Student: The target is a DUF3368 domain-containing protein from Archaea.

Target sequence: MKAVLNASPLIYLGKKRKTGLLRLVFEKVLVPVEVEEEIMKLCDSPEAVQLRDAIQEGWIEVKHSSENKKKQIAKLFSEIDEGEAAVIALALEGHRENVIIDDAEARTAAEYFELEVHGTLYIILEAYKRNIFKSKAEVMSMVNNMLRKGFYISSEVYARLLFLLDKLR

Starting minibinder: GYPQMLADFLEMFAQLDDEFRLALMRMFIKELQDNGYYRQAADIAAFLKQFKADYDAEEARKASGLGPNQ

Structure prediction before any mutation:
């Protein structure tokens, strides 16, 4: 399973020093130059350091997306930012890899292109399913921490998370 | 109303490459449905179905006929 990442999964996982989960969940990880540039503005932060290391180690590939495709995406979706347009453009140029986007408007935009769209929570659930986390409590601690940092999860999504954790365990 | 919505759609359609026209048509169908224009949405959906089939066929020809490029 291959993925193209927006900034939010890199920021959230990076702050928890869990960027390495991406290598365990995905066979290939792609990041648009625009997203890389956004993260690197955070200088010596855990998210910037982990991204730099992953690129140097060769398991995150930074790619340039088509300016023409980004322009046409921006015409259709004026509410999404340049990094989000680059994520969608890169997936369209490639093999329609999974796009990892947490912003609601950017997720909707990707869905109109019939791309497979997941959020950061998907990565955590997939890692749990693969026994990368030791327990349901560890996963719930991460989810609760994300909520405290302002990541919105609806009551319905939270209930599905609990159901999935019970079923997977 | 519908005539204005259609005019806006056609103007945007003219500006886009075919790949992005597919997304535009899906958005327009949703907009028509949200505004109660169900027959018009169905007409666009039928057009989209044929348009997508033609688009997919052309992409297949490019991949097999050209071979060396993305």
């Amino acid at each position: 399973m291959k993925a193209v990442l927006n900034a939010s999964p890199l920021i959230y996982l990076g702050k928890k020093r869990k960027t390495g989960l991406l290598r365990l969940v995905f066979e290939k990880v792609l990041v648009p130059v625009e997203v890389e540039e956004e993260i690197m503005k955070l200088c010596d932060s855990p998210e910037a350091v982990q991204l730099r290391d992953a690129i140097q180690e060769g398991w995150i590939e930074v790619k340039h997306s088509s300016e023409n495709k980004k322009k046409q995406i921006a015409k259709l979706f004026s509410e999404i930012d340049e990094g989000e347009a680059a994520v969608i453009a890169l997936a369209l140029e490639g093999h329609r890899e999974n796009v990892i986007i947490d912003d609601a408007e950017a997720r909707t935009a990707a869905e109109y292109f019939e791309l497979e769209v997941h959020g950061t929570l998907y990565i955590i659930l997939e890692a749990y399913k693969r026994n990368i986390f030791k327990s349901k409590a560890e996963v719930m601690s991460m989810v609760n921490n994300m909520l405290r940092k302002g990541f919105y999860i609806s009551s319905e999504v939270y209930a599905r998370l609990l159901f999935l954790l019970d079923k997977l365990r | 109303g519908y005539p204005q919505m259609l005019a806006d759609f056609l103007e945007m359609f003219a500006q886009l490459d075919d790949e992005f026209r597919l997304a535009l048509m899906r958005m327009f169908i949703k907009e028509l449905q949200d505004n109660g224009y169900y027959r018009q949405a169905a007409d666009i959906a039928a057009f989209l179905k044929q348009f997508k089939a033609d688009y997919d066929a052309e992409e297949a020809r490019k991949a097999s006929g050209l071979g060396p490029n993305q």

All structures and binding outcomes here are computed from models of the complex, not measured.

The first step changes the binder with F20Y, R26E and K30Q. F20 packs against the target's K69, Q72, I73 and F113. R26 lies against target Y112 and E114, hydrogen-bonding to the former's backbone and forming a salt bridge with the latter, while K30 grazes Y112. What happens?

Tutor: Predicted binding is reduced, so the start remains the best design so far, which each step builds on and is judged against. The variant has no reliable pose, and this step cannot separate the substitutions' effects.

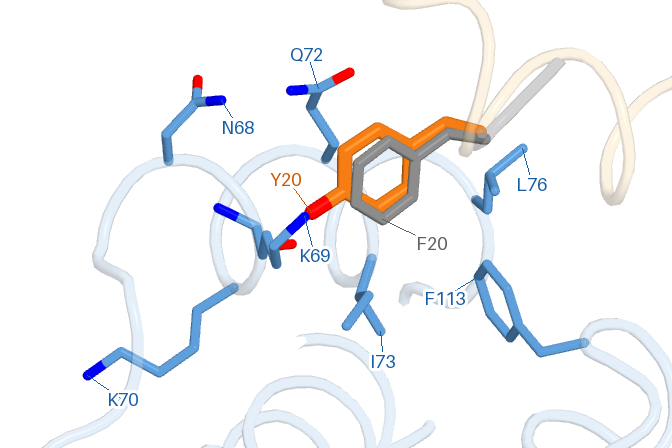
F20Y overlaid on the earlier pose near target K69, Q72, I73 and F113, with the old side chain gray, the new one orange and target residues blue. Only one of the repeated predictions is pictured each time, with dashes for its possible hydrogen bonds; only those that persist from model to model count as bonds in the text.

Student: What about R26E alone, replacing the arginine that meets target Y112 and E114?

Tutor: The modelled interface deteriorates sharply, with no dependable pose. Glutamate probably repels E114, and it cannot donate arginine's hydrogen bond to the Y112 backbone.

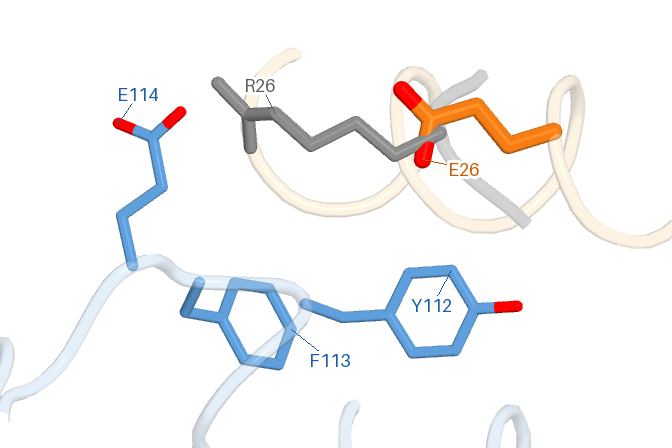
R26E beside target Y112, F113 and E114.

Student: Next come M12I, D17N and M27A. M12 brushes target K75 and L76, D17 hydrogen-bonds to N68 and Q72, and M27 rests on L76, F77 and Y112.

Tutor: Predicted binding is greatly reduced, and the binder's placement becomes uncertain. Alanine may leave a gap against that hydrophobic surface, and asparagine alters the loop's hydrogen bonding, but no single cause is isolated.

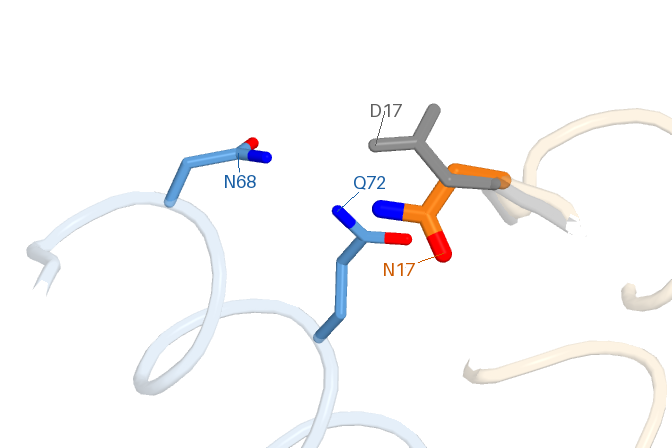
D17N overlaid on the earlier pose near target N68 and Q72.

Student: And L16H? That loop leucine sits against the target's Q72 and L76.

Tutor: It brings a large reduction in predicted binding and no trustworthy pose. A flat, polar ring is probably a poor replacement for leucine's nonpolar contact with L76.

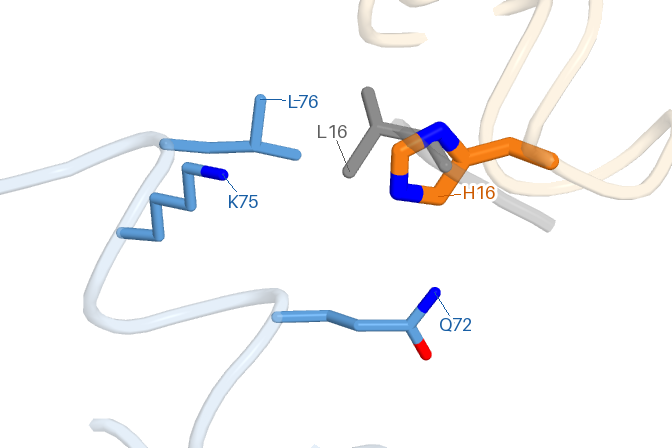
L16H beside target Q72, K75 and L76.

Student: Suppose we combine Q15N, D17N and F20M. Q15 skims target Q72 and K75, D17 bonds to N68 and Q72, and F20 nestles among K69, Q72, I73 and F113.

Tutor: The modelled interface deteriorates, leaving the pose unresolved. Flexible methionine may fill the site less well than a ring, though either asparagine could also contribute.

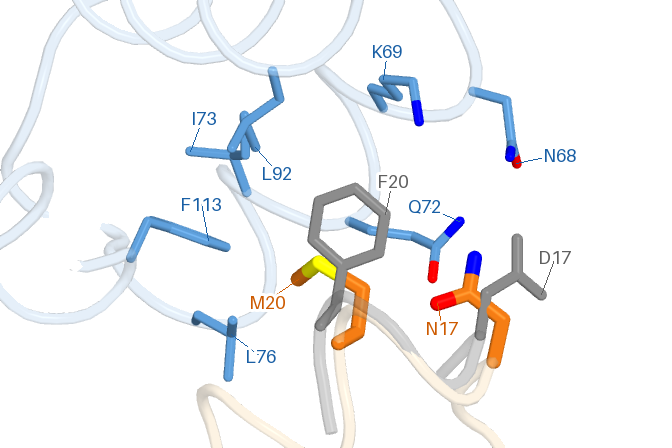
F20M and D17N overlaid on the earlier pose near target N68, K69, Q72, I73 and F113.

Student: How about Q15R, F20Y and K30A? Q15 and K30 make only glancing contacts, while F20 sits against target I73, F113 and their neighbours.

Tutor: Predicted binding is strongly reduced, without a convincing pose. Tyrosine is a suspect because it alters the most extensive of those contacts, but arginine could also be unwelcome near target K75.

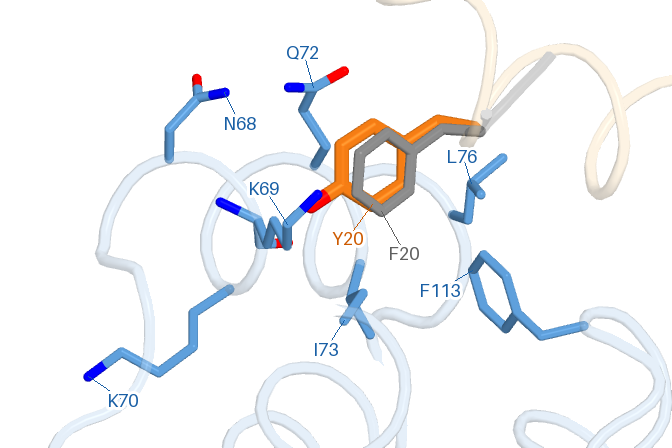
F20Y overlaid on the earlier pose near target K69, Q72, I73 and F113.

Student: Now A23V, L24R and R26H, all in the binder's second helix. A23 lies against target Y112 and F113, L24 against L76, and R26 against Y112 and E114.

Tutor: The modelled interface deteriorates, and no clear placement emerges. Valine might crowd the aromatic rings, arginine brings charge to a nonpolar contact, and the shorter, mostly neutral histidine may miss E114. Any could be responsible.

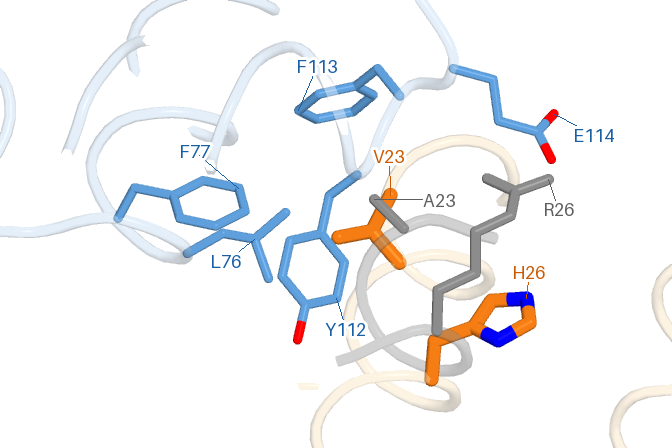
A23V and R26H near target Y112, F113 and E114.

Student: What does L24I do, where the leucine touches target L76?

Tutor: Predicted binding is reduced, and the pose is doubtful. Both residues are hydrophobic, so shape is the likely issue: isoleucine branches closer to the backbone and fits a helix differently.

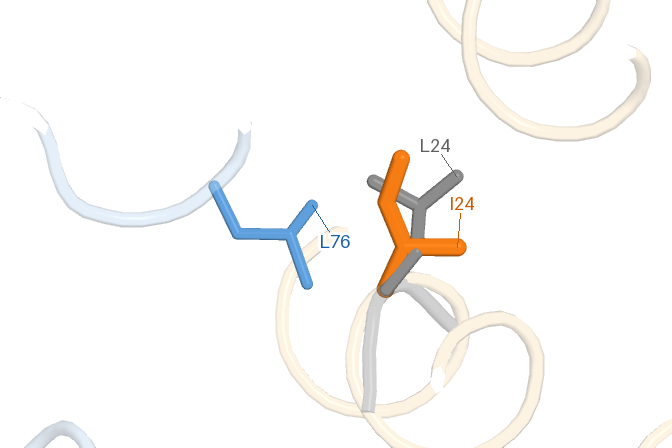
L24I beside target L76.

Student: Then there is E19Q. E19 forms a salt bridge with the target's K69 and leans on L92.

Tutor: Predicted binding is essentially unchanged, so the substitution is not kept. Glutamine hydrogen-bonds to K69 and still meets L92, suggesting that the negative charge adds little.

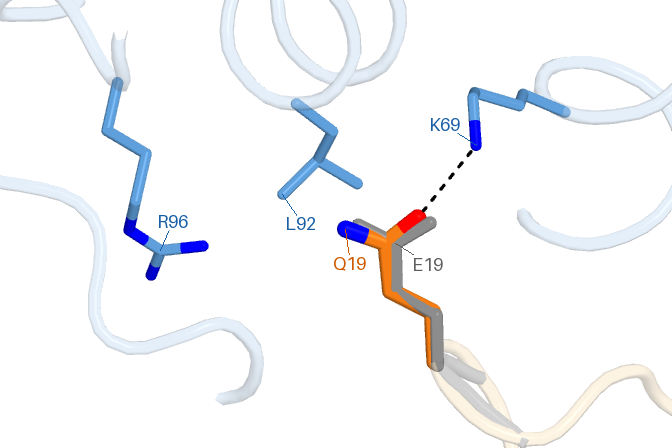
E19Q beside target K69, L92 and R96.

Student: What about F20P, A42K and S64R? F20 contacts target K69, Q72, I73 and F113, whereas A42 and S64, in the third helix, have no lasting contact.

Tutor: The modelled interface deteriorates severely, with no credible pose. Proline removes the aromatic ring and may distort the helix, although indirect effects from the other two cannot be excluded.

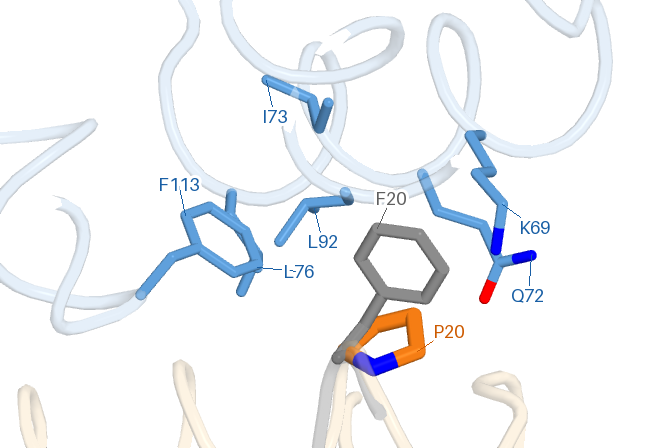
F20P overlaid on the earlier pose near target K69, Q72, I73 and F113.

Student: And F20Y by itself, at that same site beside target I73 and F113?

Tutor: Predicted binding is greatly reduced, and the pose is again unreliable. Tyrosine adds only a hydroxyl, so the site may lack room or a hydrogen-bonding partner for it. This could also account for the earlier losses involving F20Y.

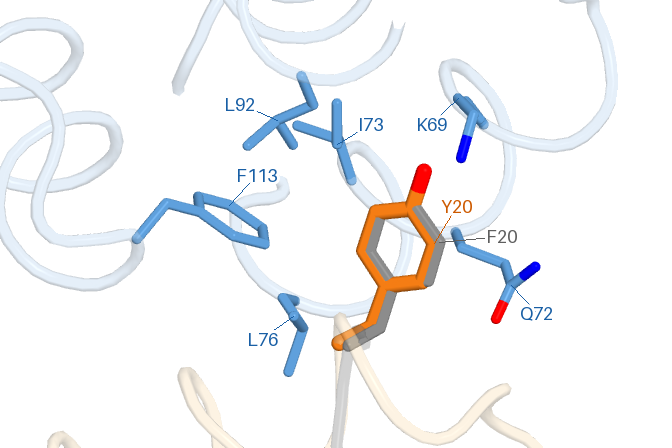
F20Y among target K69, Q72, I73, L76, L92 and F113.

Student: How does E19L fare, replacing the glutamate that pairs with target K69 and touches L92?

Tutor: Predicted binding is greatly improved, and this becomes the best design so far. Leucine gives up the salt bridge and packs against L92. The likely explanation is that nonpolar contact matters more here than charge pairing, which fits polar glutamine making no difference.

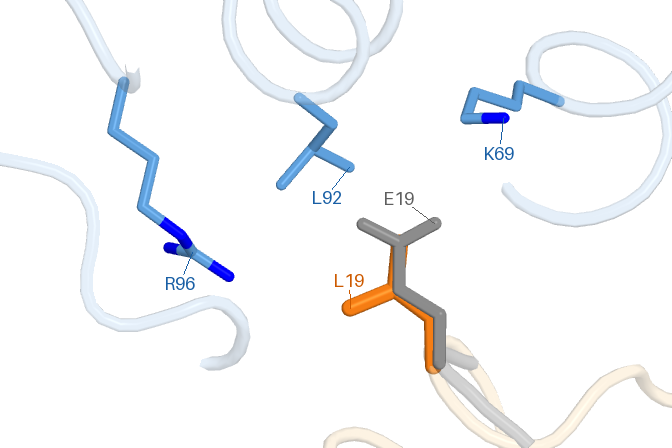
E19L beside target K69, L92 and R96.

Student: With L19 in place, what about L66G? L66 is in the binder's tail and has no persistent target contact.

Tutor: The modelled interface deteriorates markedly. Glycine makes no stable contact either, so the contacts do not explain the loss.

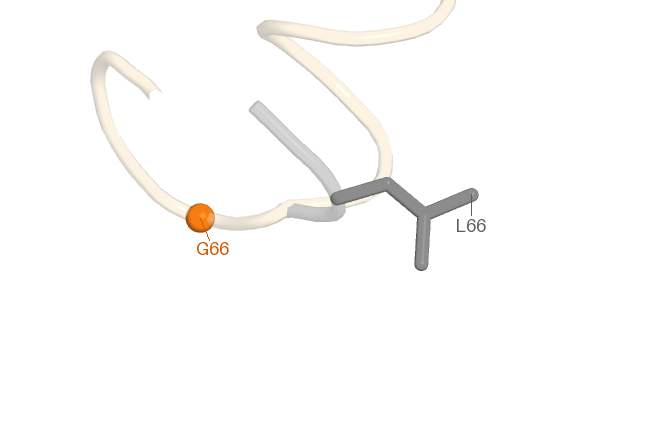
L66G with the old binder overlaid on the new pose and no target residue close enough to show.

Student: Next is D17L. The aspartate hydrogen-bonds to target N68 and Q72, and also engages Q72 through a backbone bond and packing.

Tutor: Predicted binding is sharply reduced, with no secure pose. Leucine's side chain cannot hydrogen-bond, which probably loosens the loop's hold on this polar patch.

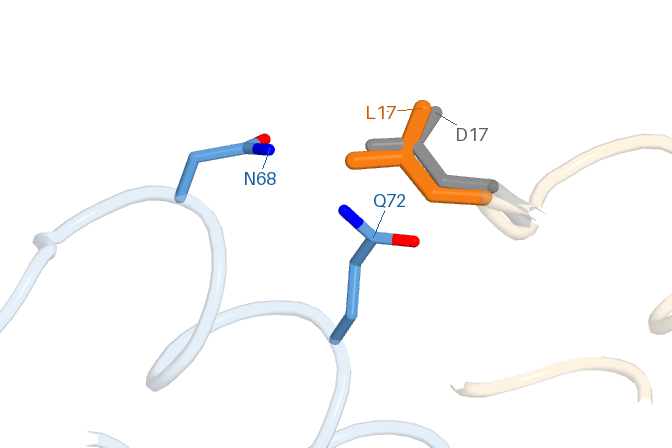
D17L overlaid on the earlier pose near target N68 and Q72.

Student: And Q70R, at the binder's last residue, which has no regular contact with the target?

Tutor: Predicted binding is about unchanged, and the substitution is dropped. Arginine finds no lasting partner either, so its charge presumably has little to act on.

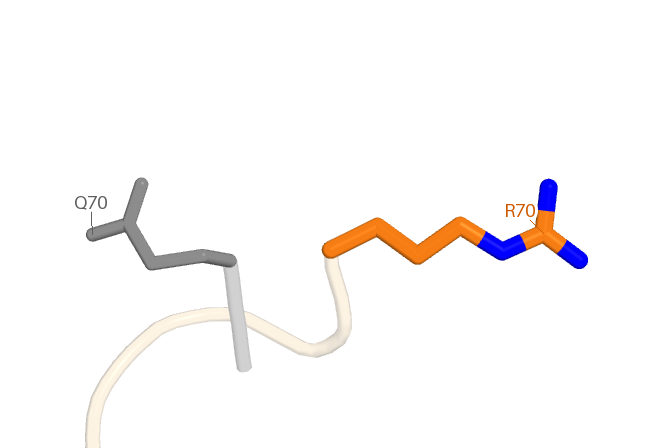
Q70R, with no target residue close enough to show.

Student: What of L10E, I29V and D56E? They fall in the binder's first, second and third helices, and none of the old residues consistently touches the target.

Tutor: The modelled interface improves, and all three join L19 in the best design so far. The new residues also stay off the target, and binder D17 loses its hydrogen bond to target N68. The contacts do not account for the gain, and no one substitution can be credited.

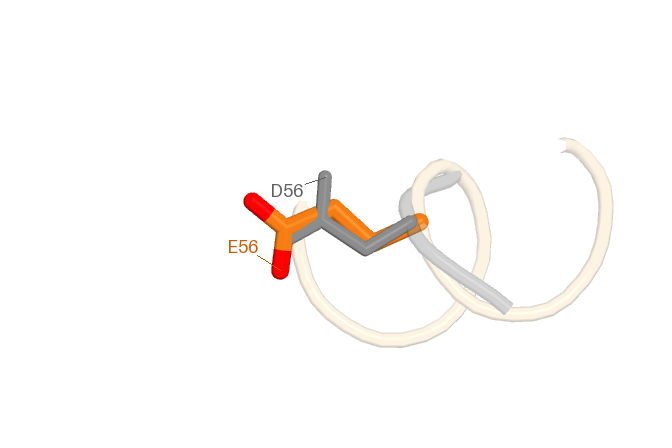
D56E, with no target residue close enough to show.

Student: What does L66G do on this background, where L66 still has no steady target contact?

Tutor: This time predicted binding is roughly unchanged, so L66 stays. Glycine remains off the target, while D17 regains its bond to target N68. That bond seems to matter little, and the earlier penalty for L66G is evidently not general.

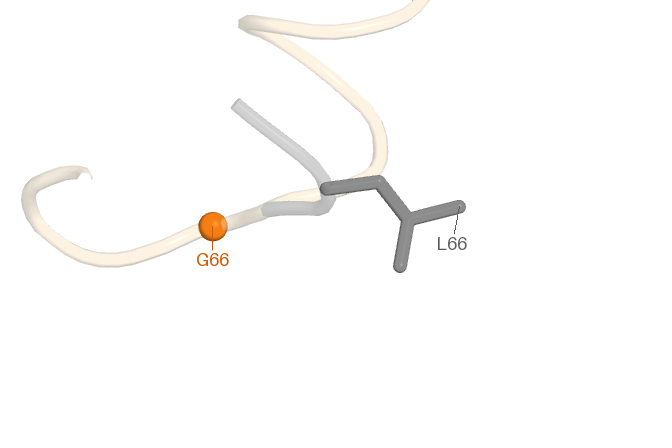
L66G with the old binder overlaid on the new pose and no target residue within range.

Student: Now I44M, L66G and Q70R together. None of these binder positions holds a contact with the target.

Tutor: Predicted binding is more or less unchanged, and none is carried forward. The new side chains gain no lasting contacts. Binder M27 loses its packing against target L76, apparently at little cost.

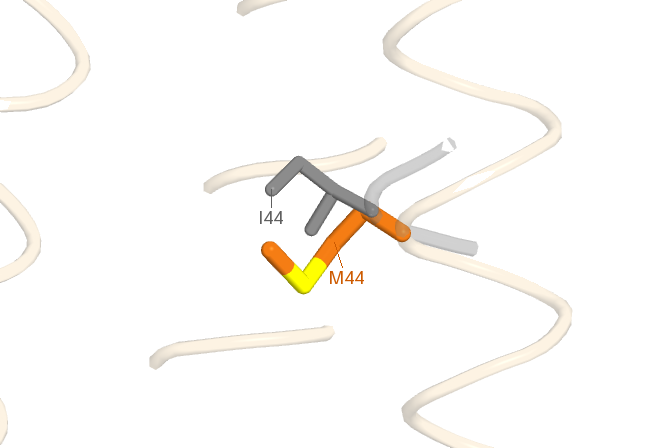
I44M, with no target residue close enough to show.

Student: How about L16V, L24I and K52A? L16 rests on target Q72 and L76, L24 meets L76, and in this design K52 forms a salt bridge with E114.

Tutor: The modelled interface deteriorates greatly. V16 loses L76 and only grazes Q72, neighbouring D17 loses its hold on Q72, and A52 has no salt bridge. I24 still touches L76. The shorter valine may unseat the loop, but the blame cannot be divided, especially as L24I alone reduced predicted binding earlier.

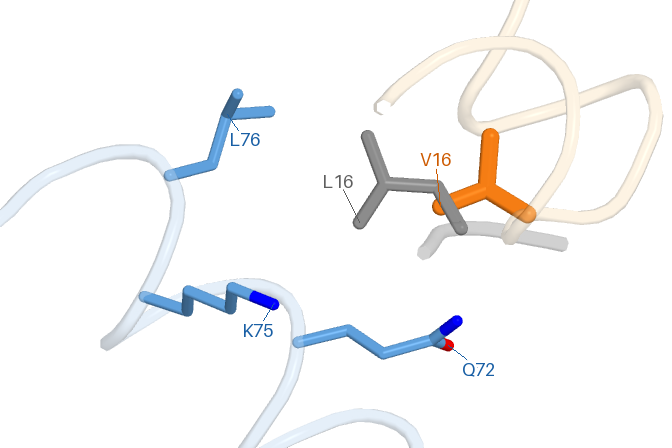
L16V beside target Q72, K75 and L76.

Student: Which design is best overall?

Tutor: The one carrying L10E, E19L, I29V and D56E. Its predicted binding is greatly improved over the start, and its interface is modelled with confidence.

Final sequence: GYPQMLADFEEMFAQLDDLFRLALMRMFVKELQDNGYYRQAADIAAFLKQFKADYEAEEARKASGLGPNQ

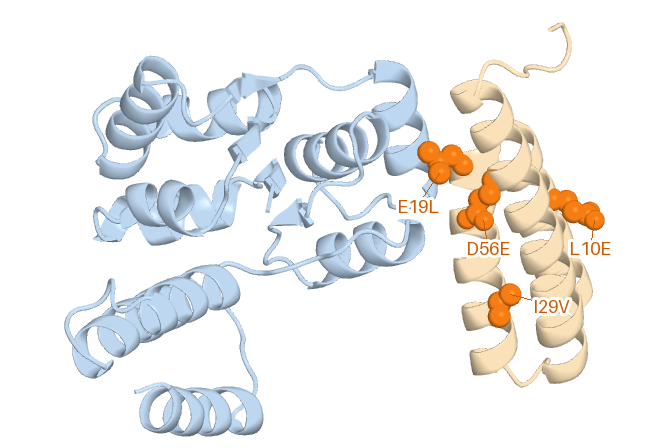
The final complex, with the target pale blue, the binder pale orange and side chains that differ from the start as orange spheres.

Student: So what does this target want from a binder?

Tutor: The predictions favor a hydrophobic core of contacts with polar anchors on either side. Binder F20 sits among target K69, Q72, I73, L76 and F113. L16 and L24 cover target L76, and position 19 does better with leucine against target L92 than with glutamate or glutamine. Small A23 against target Y112 and F113, and M27 against L76, F77 and Y112, complete that surface, though their replacements appear only in combinations.

On one side, the models favor a hydrogen-bonding D17 against target Q72, with binder M12 resting on K75 nearby. On the other, they favor positively charged R26 against the Y112 backbone and E114, which binder K52 also reaches.

They argue against a hydroxyl at binder position 20, histidine at 16, leucine at 17, isoleucine at 24 and a negative charge at 26. The salt bridge to target K69, however, appears worth giving up for nonpolar packing against L92.